Designing an antibody Fv against the hemocytin VWFC domain

How can an antibody grip a surface where acidic and basic side chains crowd around small nonpolar residues and exposed backbone? Burying such polar groups costs energy unless they find partners. That is the problem at this site on the VWFC domain of Bombyx mori hemocytin.

Target: VACRHQDNVYKVGEKWKSPTDVCETYECAADGDGKLQRLAAVQRCDRHCQPGWKYVPAEADSGQCCGKCE

Starting Fv: VH: EVTLKESGPALVKPTQTLTLTCTFSGFSPSTSETEDGWIRQPPGKALEWLANINWEDKKHYNPSLKNRLTISKDTSKNQVVLTMTNMDPVDTATYYCARIPTIKKPVWGQGTMVTVSS VL: DIQMTQSPSSLSASVGDRVTITCLASEDIRKGLAWYQQKPGKAPKLLIYAASFLQSGVPSRFSGSGSGTDYTLTISSLQPEDFATYYCQQNGDTRDTFGGGTKVEIK

Folding the sequences together gives this model.
């Protein structure tokens, strides 16, 4: 009773990050019939900075989804 | 599974304050890493996001309405509350609450119609 | 604030047609995009989440694609029950934004 994704095995309730999109997270879930499915979610970023600060997006391949205020 | 139900007045007079309550069955908003929000739709018009609040009590508001809106949650009652001040007839709409989870699909309430007239 | 530009605002189509609806985001939303179907008098129904994931119970003729700022909903063969208004919603930012909607009407 496990989800499979790209040569990895995940238990029901286990969460993992997408290997190709740092903002995507998956979860192994069972539906009402006991069938396993991979759920997806996209991490949300707060892009609003206090006055005098500027949001700087995360660099590609930085391993971070969200930027920061500078 | 979680379900959401909106409650509040169906009729509000101009200048009054609207208070809407979203009641959750299944999970508390503060314990599930969820982000809960309010959306409205005037008759025949597009959906408009109003506000949301996350599990860390961070709040965000539609900038065009920000001075009129307050969102809060009461985890002991499994509720998220929206207050909107200085109601005007143009605010007549169906108001929806929704859960926008970080990892799970959105869940919407059935909506509640609020009419603003004298 | 992220603006969503949805096009077209309306279209007329026949049963069996392939229909394409586009949403453009003013900033990169990193696939934080959902598509909804709404029929008159009803709450919106989720079709697609995370840009391309089909919601359980939604027919496979619906598909979503895109990345960055450009996103598309496709209905591969329009059915009579598909005449409705469709909305995109970005949720890559902590403040949600909806597109203006696309009304799909029978020709």
């Amino acid at each position: 009773v496990a989800c499979r994704h790209q040569d990895n095995v995940y238990k029901v309730g286990e969460k993992w990050k997408s290997p190709t999109d740092v903002c995507e997270t998956y979860e192994c879930a069972a539906d009402g019939d006991g069938k396993l499915q991979r759920l997806a979610a996209v991490q949300r970023c707060d892009r609003h900075c206090q006055p005098g600060w500027k949001y700087v997006p995360a660099e590609a391949d930085s391993g971070q989804c969200c930027g920061k205020c500078e | 599974e979680v379900t959401l139900k909106e409650s509040g007045p169906a009729l509000v007079k101009p200048t009054q304050t609207l208070t809407l309550t979203c009641t959750f069955s299944g999970f508390s908003p503060s314990t599930s890493e969820t982000e809960d929000g309010w959306i409205r739709q005037p008759p025949g018009k597009a959906l408009e996001w109003l506000a949301n609040i996350n599990w860390e009590d961070k709040k965000h508001y539609n900038p065009s309405l920000k001075n009129r809106l307050t969102i809060s949650k009461d985890t002991s009652k499994n509720q998220v509350v929206l207050t909107m001040t200085n109601m005007d007839p143009v605010d007549t709409a169906t108001y929806y609450c929704a859960r926008i989870p970080t990892i799970k699909k959105p869940v919407w309430g059935q909506g509640t119609m609020v009419t603003v007239s004298s | 604030d992220i603006q969503m530009t949805q096009s077209p605002s309306s279209l007329s189509a026949s049963v069996g047609d392939r229909v394409t609806i586009t949403c453009l985001a003013s900033e990169d939303i990193r696939k934080g995009l959902a598509w909804y179907q709404q029929k008159p008098g009803k709450a919106p129904k989720l079709l697609i989440y995370a840009a391309s994931f089909l919601q359980s119970g939604v027919p496979s003729r619906f598909s979503g694609s895109g990345s960055g700022t450009d996103y598309t909903l496709t209905i591969s063969s329009l059915q009579p029950e598909d005449f409705a208004t469709y909305y995109c919603q970005q949720n890559g930012d902590t403040r949600d934004t909806f597109g203006g909607g696309t009304k799909v009407e029978i020709k």

Numbering is sequential along each chain. All structures and outcomes are computed rather than measured, reflecting how a structure prediction model judges each variant's interface.

1. What follows from light-chain R30W + G92W + D93W + R95Q? The original residues touch target C23 and C65, C45, R47, and H48, respectively. Result: Predicted affinity decreases sharply, and the starting design remains the running best. The model cannot place this candidate reliably. Three tryptophans may crowd the site, but no single substitution can be blamed.

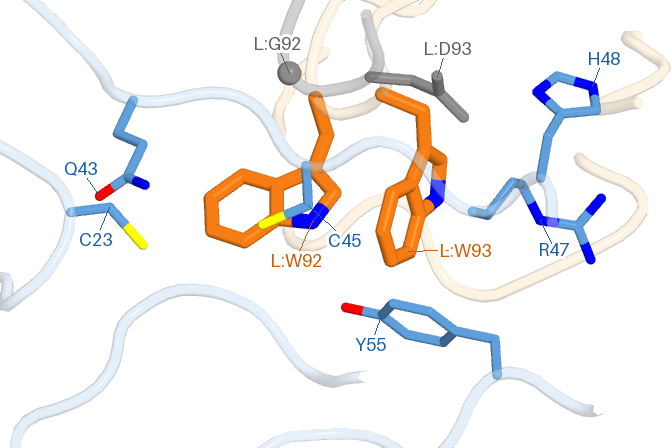
Light-chain D93W + G92W near target C45, R47 and H48, with old side chains gray, new ones orange and target residues blue. Dashes in these pictures mark polar contacts in a single prediction; only those that persist from model to model count as bonds in the text.

2. How does heavy-chain I103F with light-chain F53Y + G92F + T94V fare? I103 lies against target E27 and A41, F53 against A40, G92 at C45, and T94 along R44 to D46. Result: The modelled interface improves, making this the running best. Heavy-chain F103 also reaches target K15, T25 and Y26. Light-chain Y53 hydrogen-bonds to target E24, F92 packs against C45, and both F92 and V94 keep backbone bonds to C45. Broader aromatic packing probably helps, though the substitutions cannot be separated.

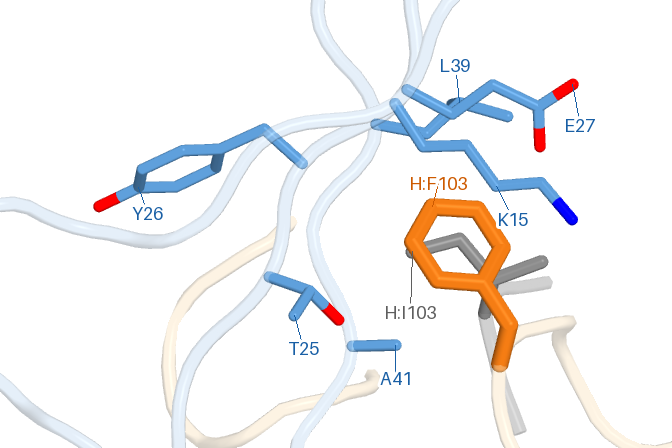
Heavy-chain I103F beside target K15, T25, Y26 and E27.

3. What about heavy-chain D36V + K105Q with light-chain S52R, where no original residue steadily touches the target? Result: Predicted affinity increases, and all three are carried forward. Only light-chain R52 gains a direct contact, a salt bridge to target E24, so charge pairing is a plausible cause.

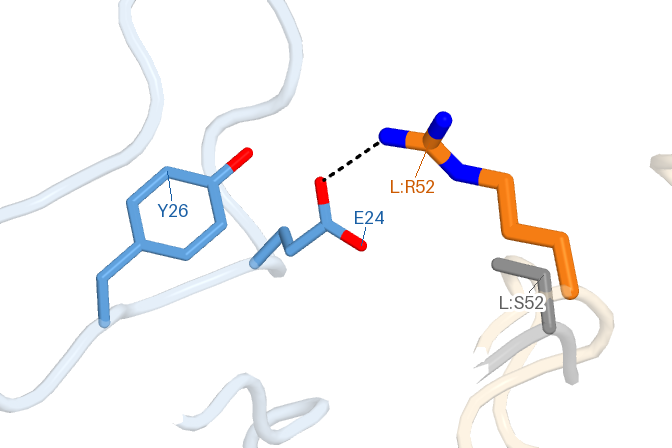
Light-chain S52R beside target E24 and Y26.

4. What does light-chain R30V + V94Y do? R30 pairs with target D21 and touches C23, while V94 runs along target R44 to D46. Result: This candidate is less likely to bind, by the model, and is dropped. V30 forfeits the salt bridge, Y94 loses the backbone bond to target C45, and heavy-chain H60 no longer hydrogen-bonds to target D46. Tyrosine may shift the loop.

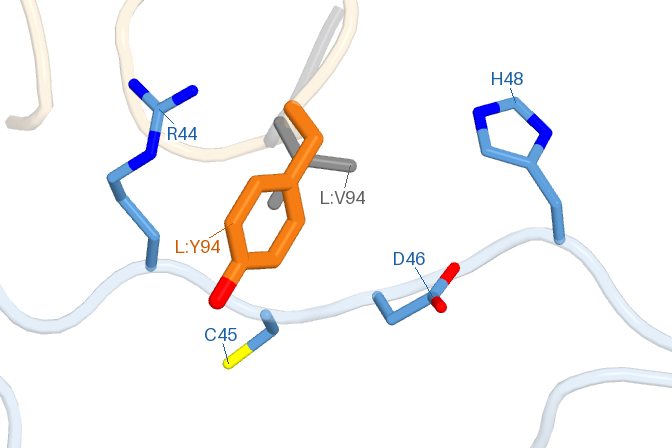
Light-chain V94Y beside target R44, C45 and D46.

5. How does heavy-chain I100S with light-chain R52Y + R95L compare? I100 grazes target R44, R52 pairs with E24, and R95 rests on H48. Result: Predicted binding is reduced. Heavy-chain S100 gains a hydrogen bond with target R44 and light-chain L95 still meets H48, but light-chain Y52 has no lasting contact. The missing salt bridge may outweigh the gain.

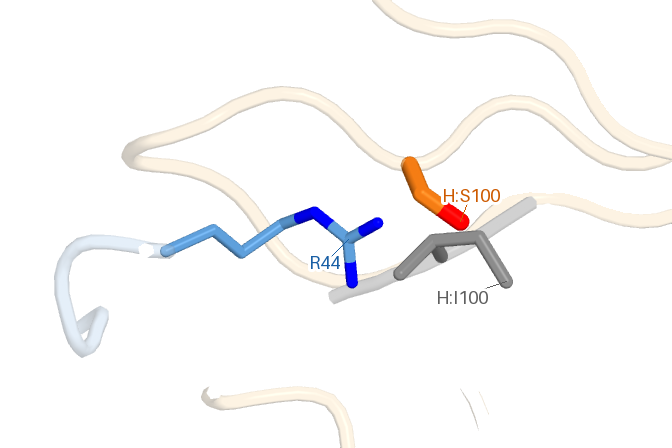
Heavy-chain I100S beside target R44.

6. What of heavy-chain I100Q with light-chain R95L, again replacing residues near target R44 and H48? Result: Predicted binding is essentially unchanged, and the running best stays. Q100 makes no regular contact, and L95 keeps its packing on target H48. This suggests R95L is not the previous candidate's main problem.

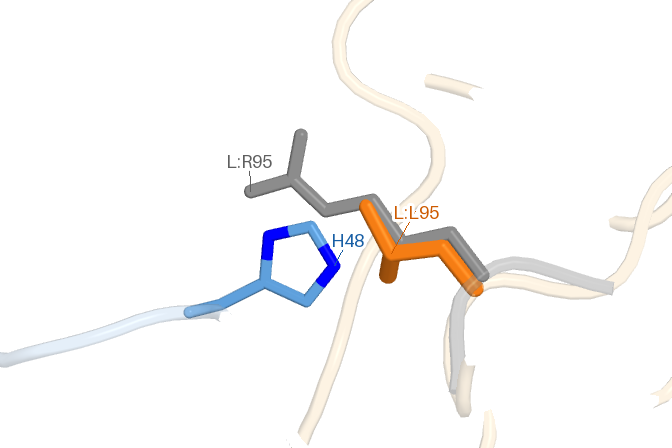
Light-chain R95L beside target H48.

7. What happens with light-chain E27W + V94Y? The glutamate pairs with target R47, and the valine bonds through its backbone to target R44 and C45. Result: The modelled interface deteriorates slightly. W27 lies against target R47 and Y55, while Y94 again lacks the backbone bond to C45, a possible source of the cost.

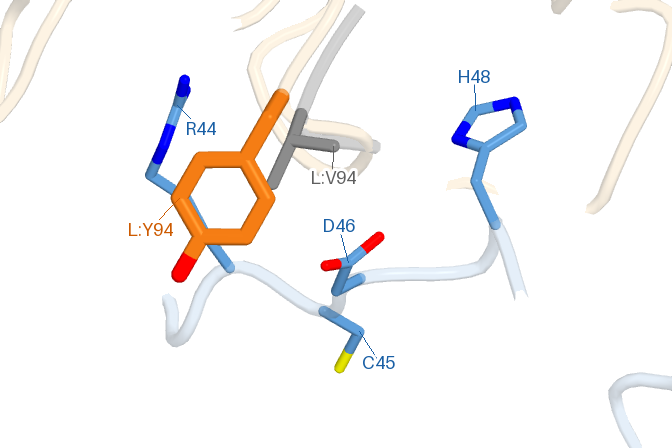
Light-chain V94Y near target R44, C45, D46 and H48.

8. How does the model treat heavy-chain S30T + Q105I with light-chain R30Y + N91L? The heavy-chain residues lack steady contacts; R30 meets target D21 and C23, and N91 bonds to R44. Result: The set is predicted to be tolerated, but is not kept. Light-chain Y30 covers target V22 and C23, and L91 retains the backbone bond. Light-chain K31 takes over pairing with target D21, perhaps compensating for the arginine.

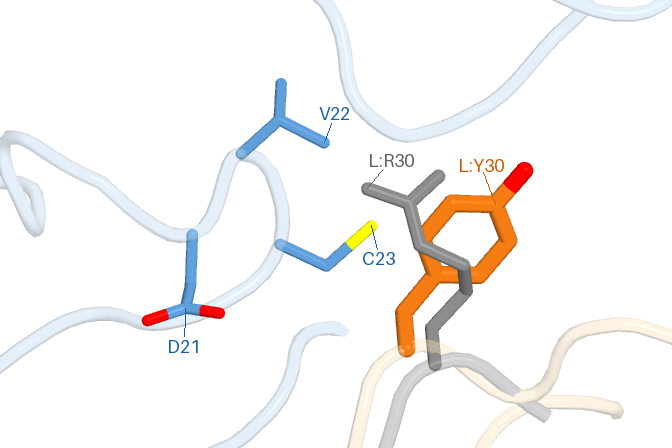
Light-chain R30Y beside target D21, V22 and C23.

9. What comes of heavy-chain K104R with light-chain G32W + D93Y? K104 has no steady partner, G32 brushes target V42, and D93 makes polar contacts with target R47 and H48. Result: Predicted binding is greatly reduced. All three new residues gain packing, yet light-chain Y93 loses the aspartate's salt bridge and hydrogen bond, and heavy-chain F103 leaves target K15 and T25. The added bulk may disturb the existing fit.

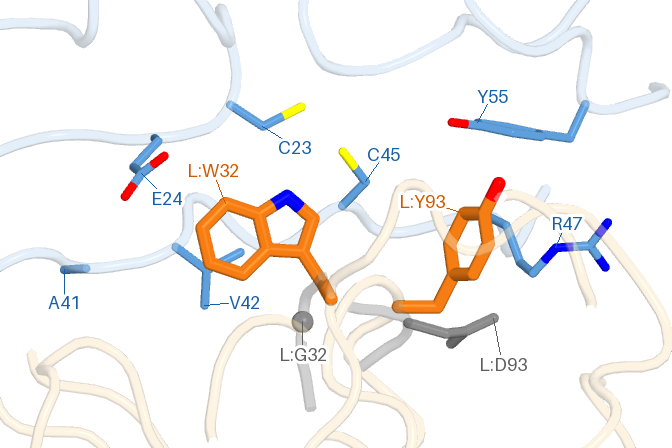
Light-chain D93Y + G32W near target C23, V42, R47 and Y55.

10. What about heavy-chain K104Q with light-chain R52S? Only R52 has a steady partner, target E24. Result: Predicted affinity decreases. Neither new residue engages the target, and light-chain Y53 stops packing against target E24. Losing the arginine's salt bridge is again the likely cause.

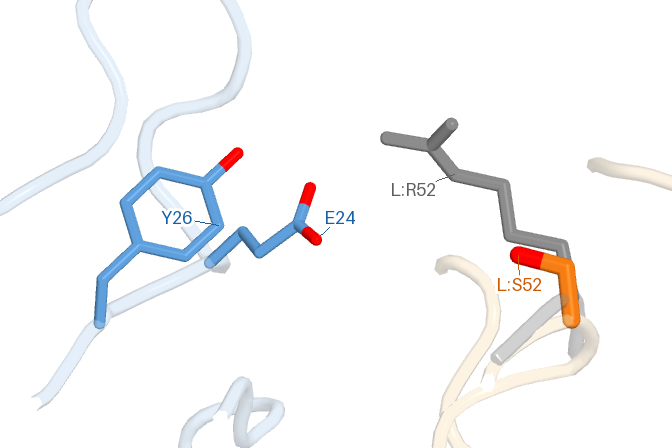
Light-chain R52S beside target E24 and Y26.

11. How does heavy-chain F103K with light-chain V94N fare? F103 covers target K15, T25 and A41, and V94 follows target R44 to D46. Result: The pair is predicted to be damaging. K103 pairs with target E27 but sits near the like-charged K15, and N94 hydrogen-bonds to target R44 but loses the backbone link to C45. Either change could be responsible.

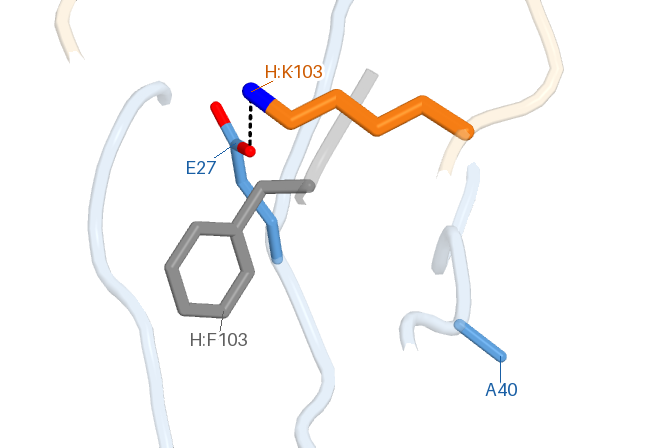
Heavy-chain F103K near target E27 and A40, with the old binder laid onto the new pose.

12. What follows from heavy-chain T102Y with light-chain R30A + G32M? T102 skims target A41, R30 meets D21 and C23, and G32 skims V42. Result: The modelled interface deteriorates markedly. Y102 reaches target Q43 and R44, M32 meets V42 and R44, and A30 loses contact. Heavy-chain F103 leaves target K15 and T25, as it does alongside G32W, suggesting little room at light-chain position 32.

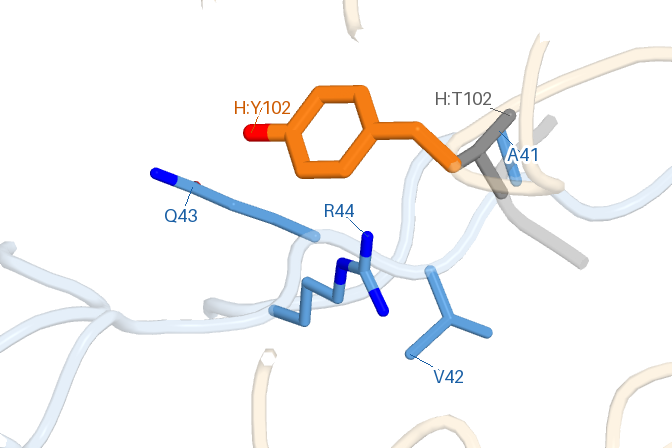
Heavy-chain T102Y beside target A41 to R44.

13. What does heavy-chain I100A with light-chain E27W + R30M + F92L do? The old residues meet target R44, R47, D21 and C23, and C45, respectively. Result: Predicted affinity holds about level, and the running best stays. Light-chain W27 packs against target R47, Y55 and P57, while M30 keeps C23 and L92 keeps C45. Light-chain K31 and R52 pair with target D21, possibly offsetting lost polar contacts.

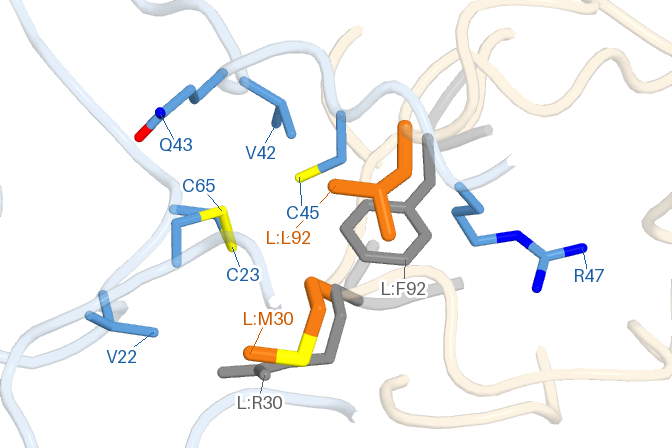
Light-chain F92L + R30M near target C23, C45 and C65.

14. How does heavy-chain K104Q + Q105I with light-chain R30Y + N91L compare? Only the light-chain residues have steady contacts, with target D21, C23 and R44. Result: The candidate is about as likely to bind, by the model, and is not adopted. Y30 keeps target C23 and L91 keeps the R44 backbone bond, which presumably depends little on the side chain.

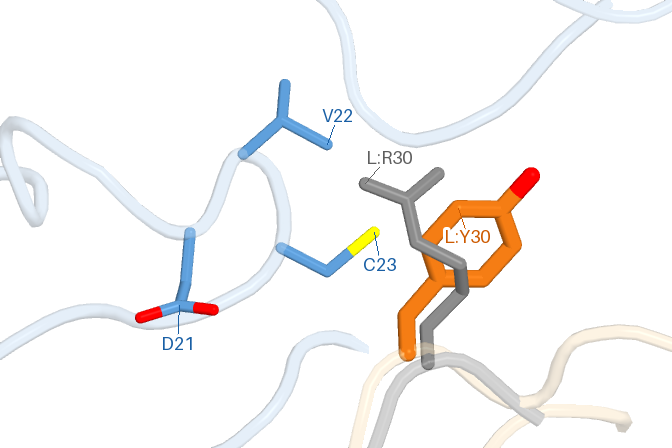
Light-chain R30Y near target D21, V22 and C23.

15. And heavy-chain K104E + Q105V with light-chain R30Y + N91L, starting from those same contacts? Result: Predicted binding is slightly reduced. Y30 and L91 behave as before, but light-chain V94 loses its backbone bond to target R44. Only the heavy-chain substitutions differ from the previous candidate, and neither steadily touches the target, so any effect seems indirect.

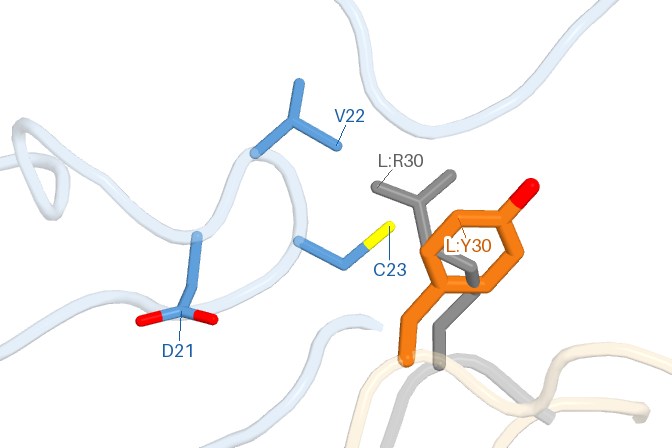
Light-chain R30Y with target D21 to C23.

16. What happens with light-chain E27F + N91E, replacing a salt-bridge partner of target R47 and a backbone partner of R44? Result: The pair is predicted to be tolerated, without displacing the running best. F27 lies against target R47, Y55 and P57, and E91 keeps the backbone bond. Aromatic packing apparently makes up for the charge pair.

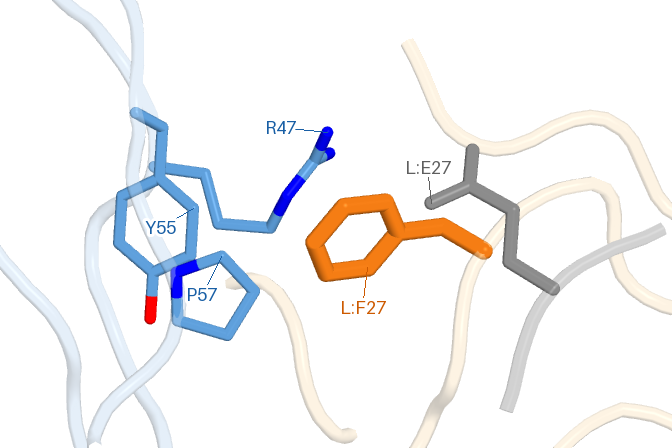
Light-chain E27F beside target R47, Y55 and P57.

17. What of heavy-chain T102G with light-chain R30Y? T102 grazes target A41, and R30 meets target D21 and C23. Result: Predicted affinity increases slightly, giving a new running best. G102 brushes target A40 and A41, Y30 rests on C23, and light-chain K31 and R52 pair with target D21. Glycine may help the loop settle, though neither substitution is tested alone.

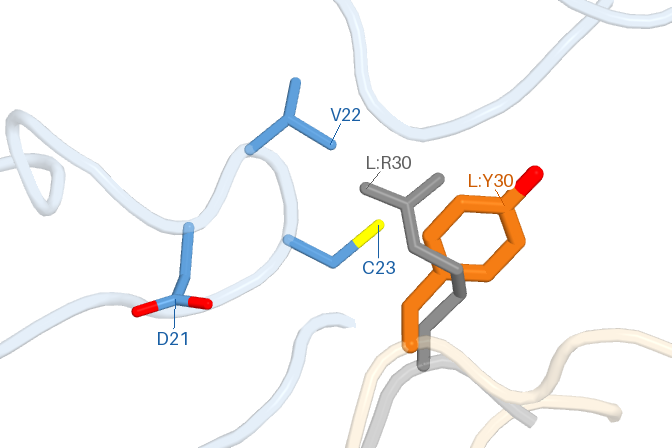
Light-chain R30Y beside target D21, V22 and C23.

Candidate 17 is the overall best, carrying heavy-chain D36V + T102G + I103F + K105Q and light-chain R30Y + S52R + F53Y + G92F + T94V. Its predicted binding is greatly improved over the start, with moderate confidence in the modelled interface.

Final Fv: VH: EVTLKESGPALVKPTQTLTLTCTFSGFSPSTSETEVGWIRQPPGKALEWLANINWEDKKHYNPSLKNRLTISKDTSKNQVVLTMTNMDPVDTATYYCARIPGFKQPVWGQGTMVTVSS VL: DIQMTQSPSSLSASVGDRVTITCLASEDIYKGLAWYQQKPGKAPKLLIYAARYLQSGVPSRFSGSGSGTDYTLTISSLQPEDFATYYCQQNFDVRDTFGGGTKVEIK

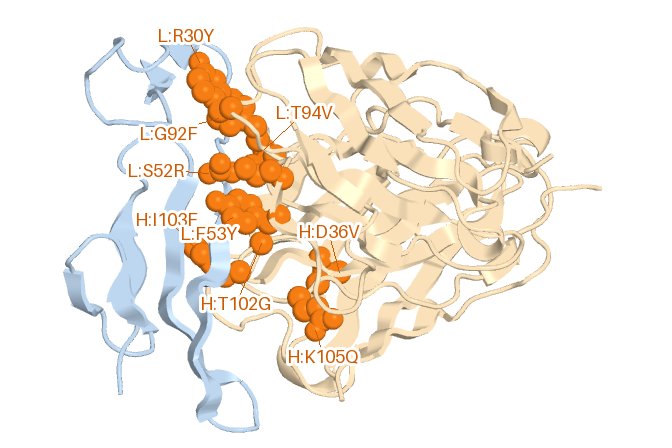
The final complex, with the target pale blue, the binder pale orange and side chains that differ from the start as orange spheres.

What does this target want from a binder? The predictions favor an aromatic ring at heavy-chain 103, spread across the target's strands, and arginine at light-chain 52 facing target E24 and D21, with tyrosine beside it. They favor backbone bonds from light-chain 91, 92 and 94 to target R44 and C45, with a compact valine at 94. Acids meet the target's arginines: heavy-chain E35 and light-chain D96 at R44, and light-chain D93 at R47. Light-chain 27, 30, 91 and 95 accept more varied chemistry.

The predictions disfavor bulk at light-chain 32, aromatics at 93, tyrosine or asparagine at 94, removal of R52, and lysine at heavy-chain 103. Each of these is inferred from combined substitutions. Extra packing does not guarantee better predicted binding when it displaces contacts already in place.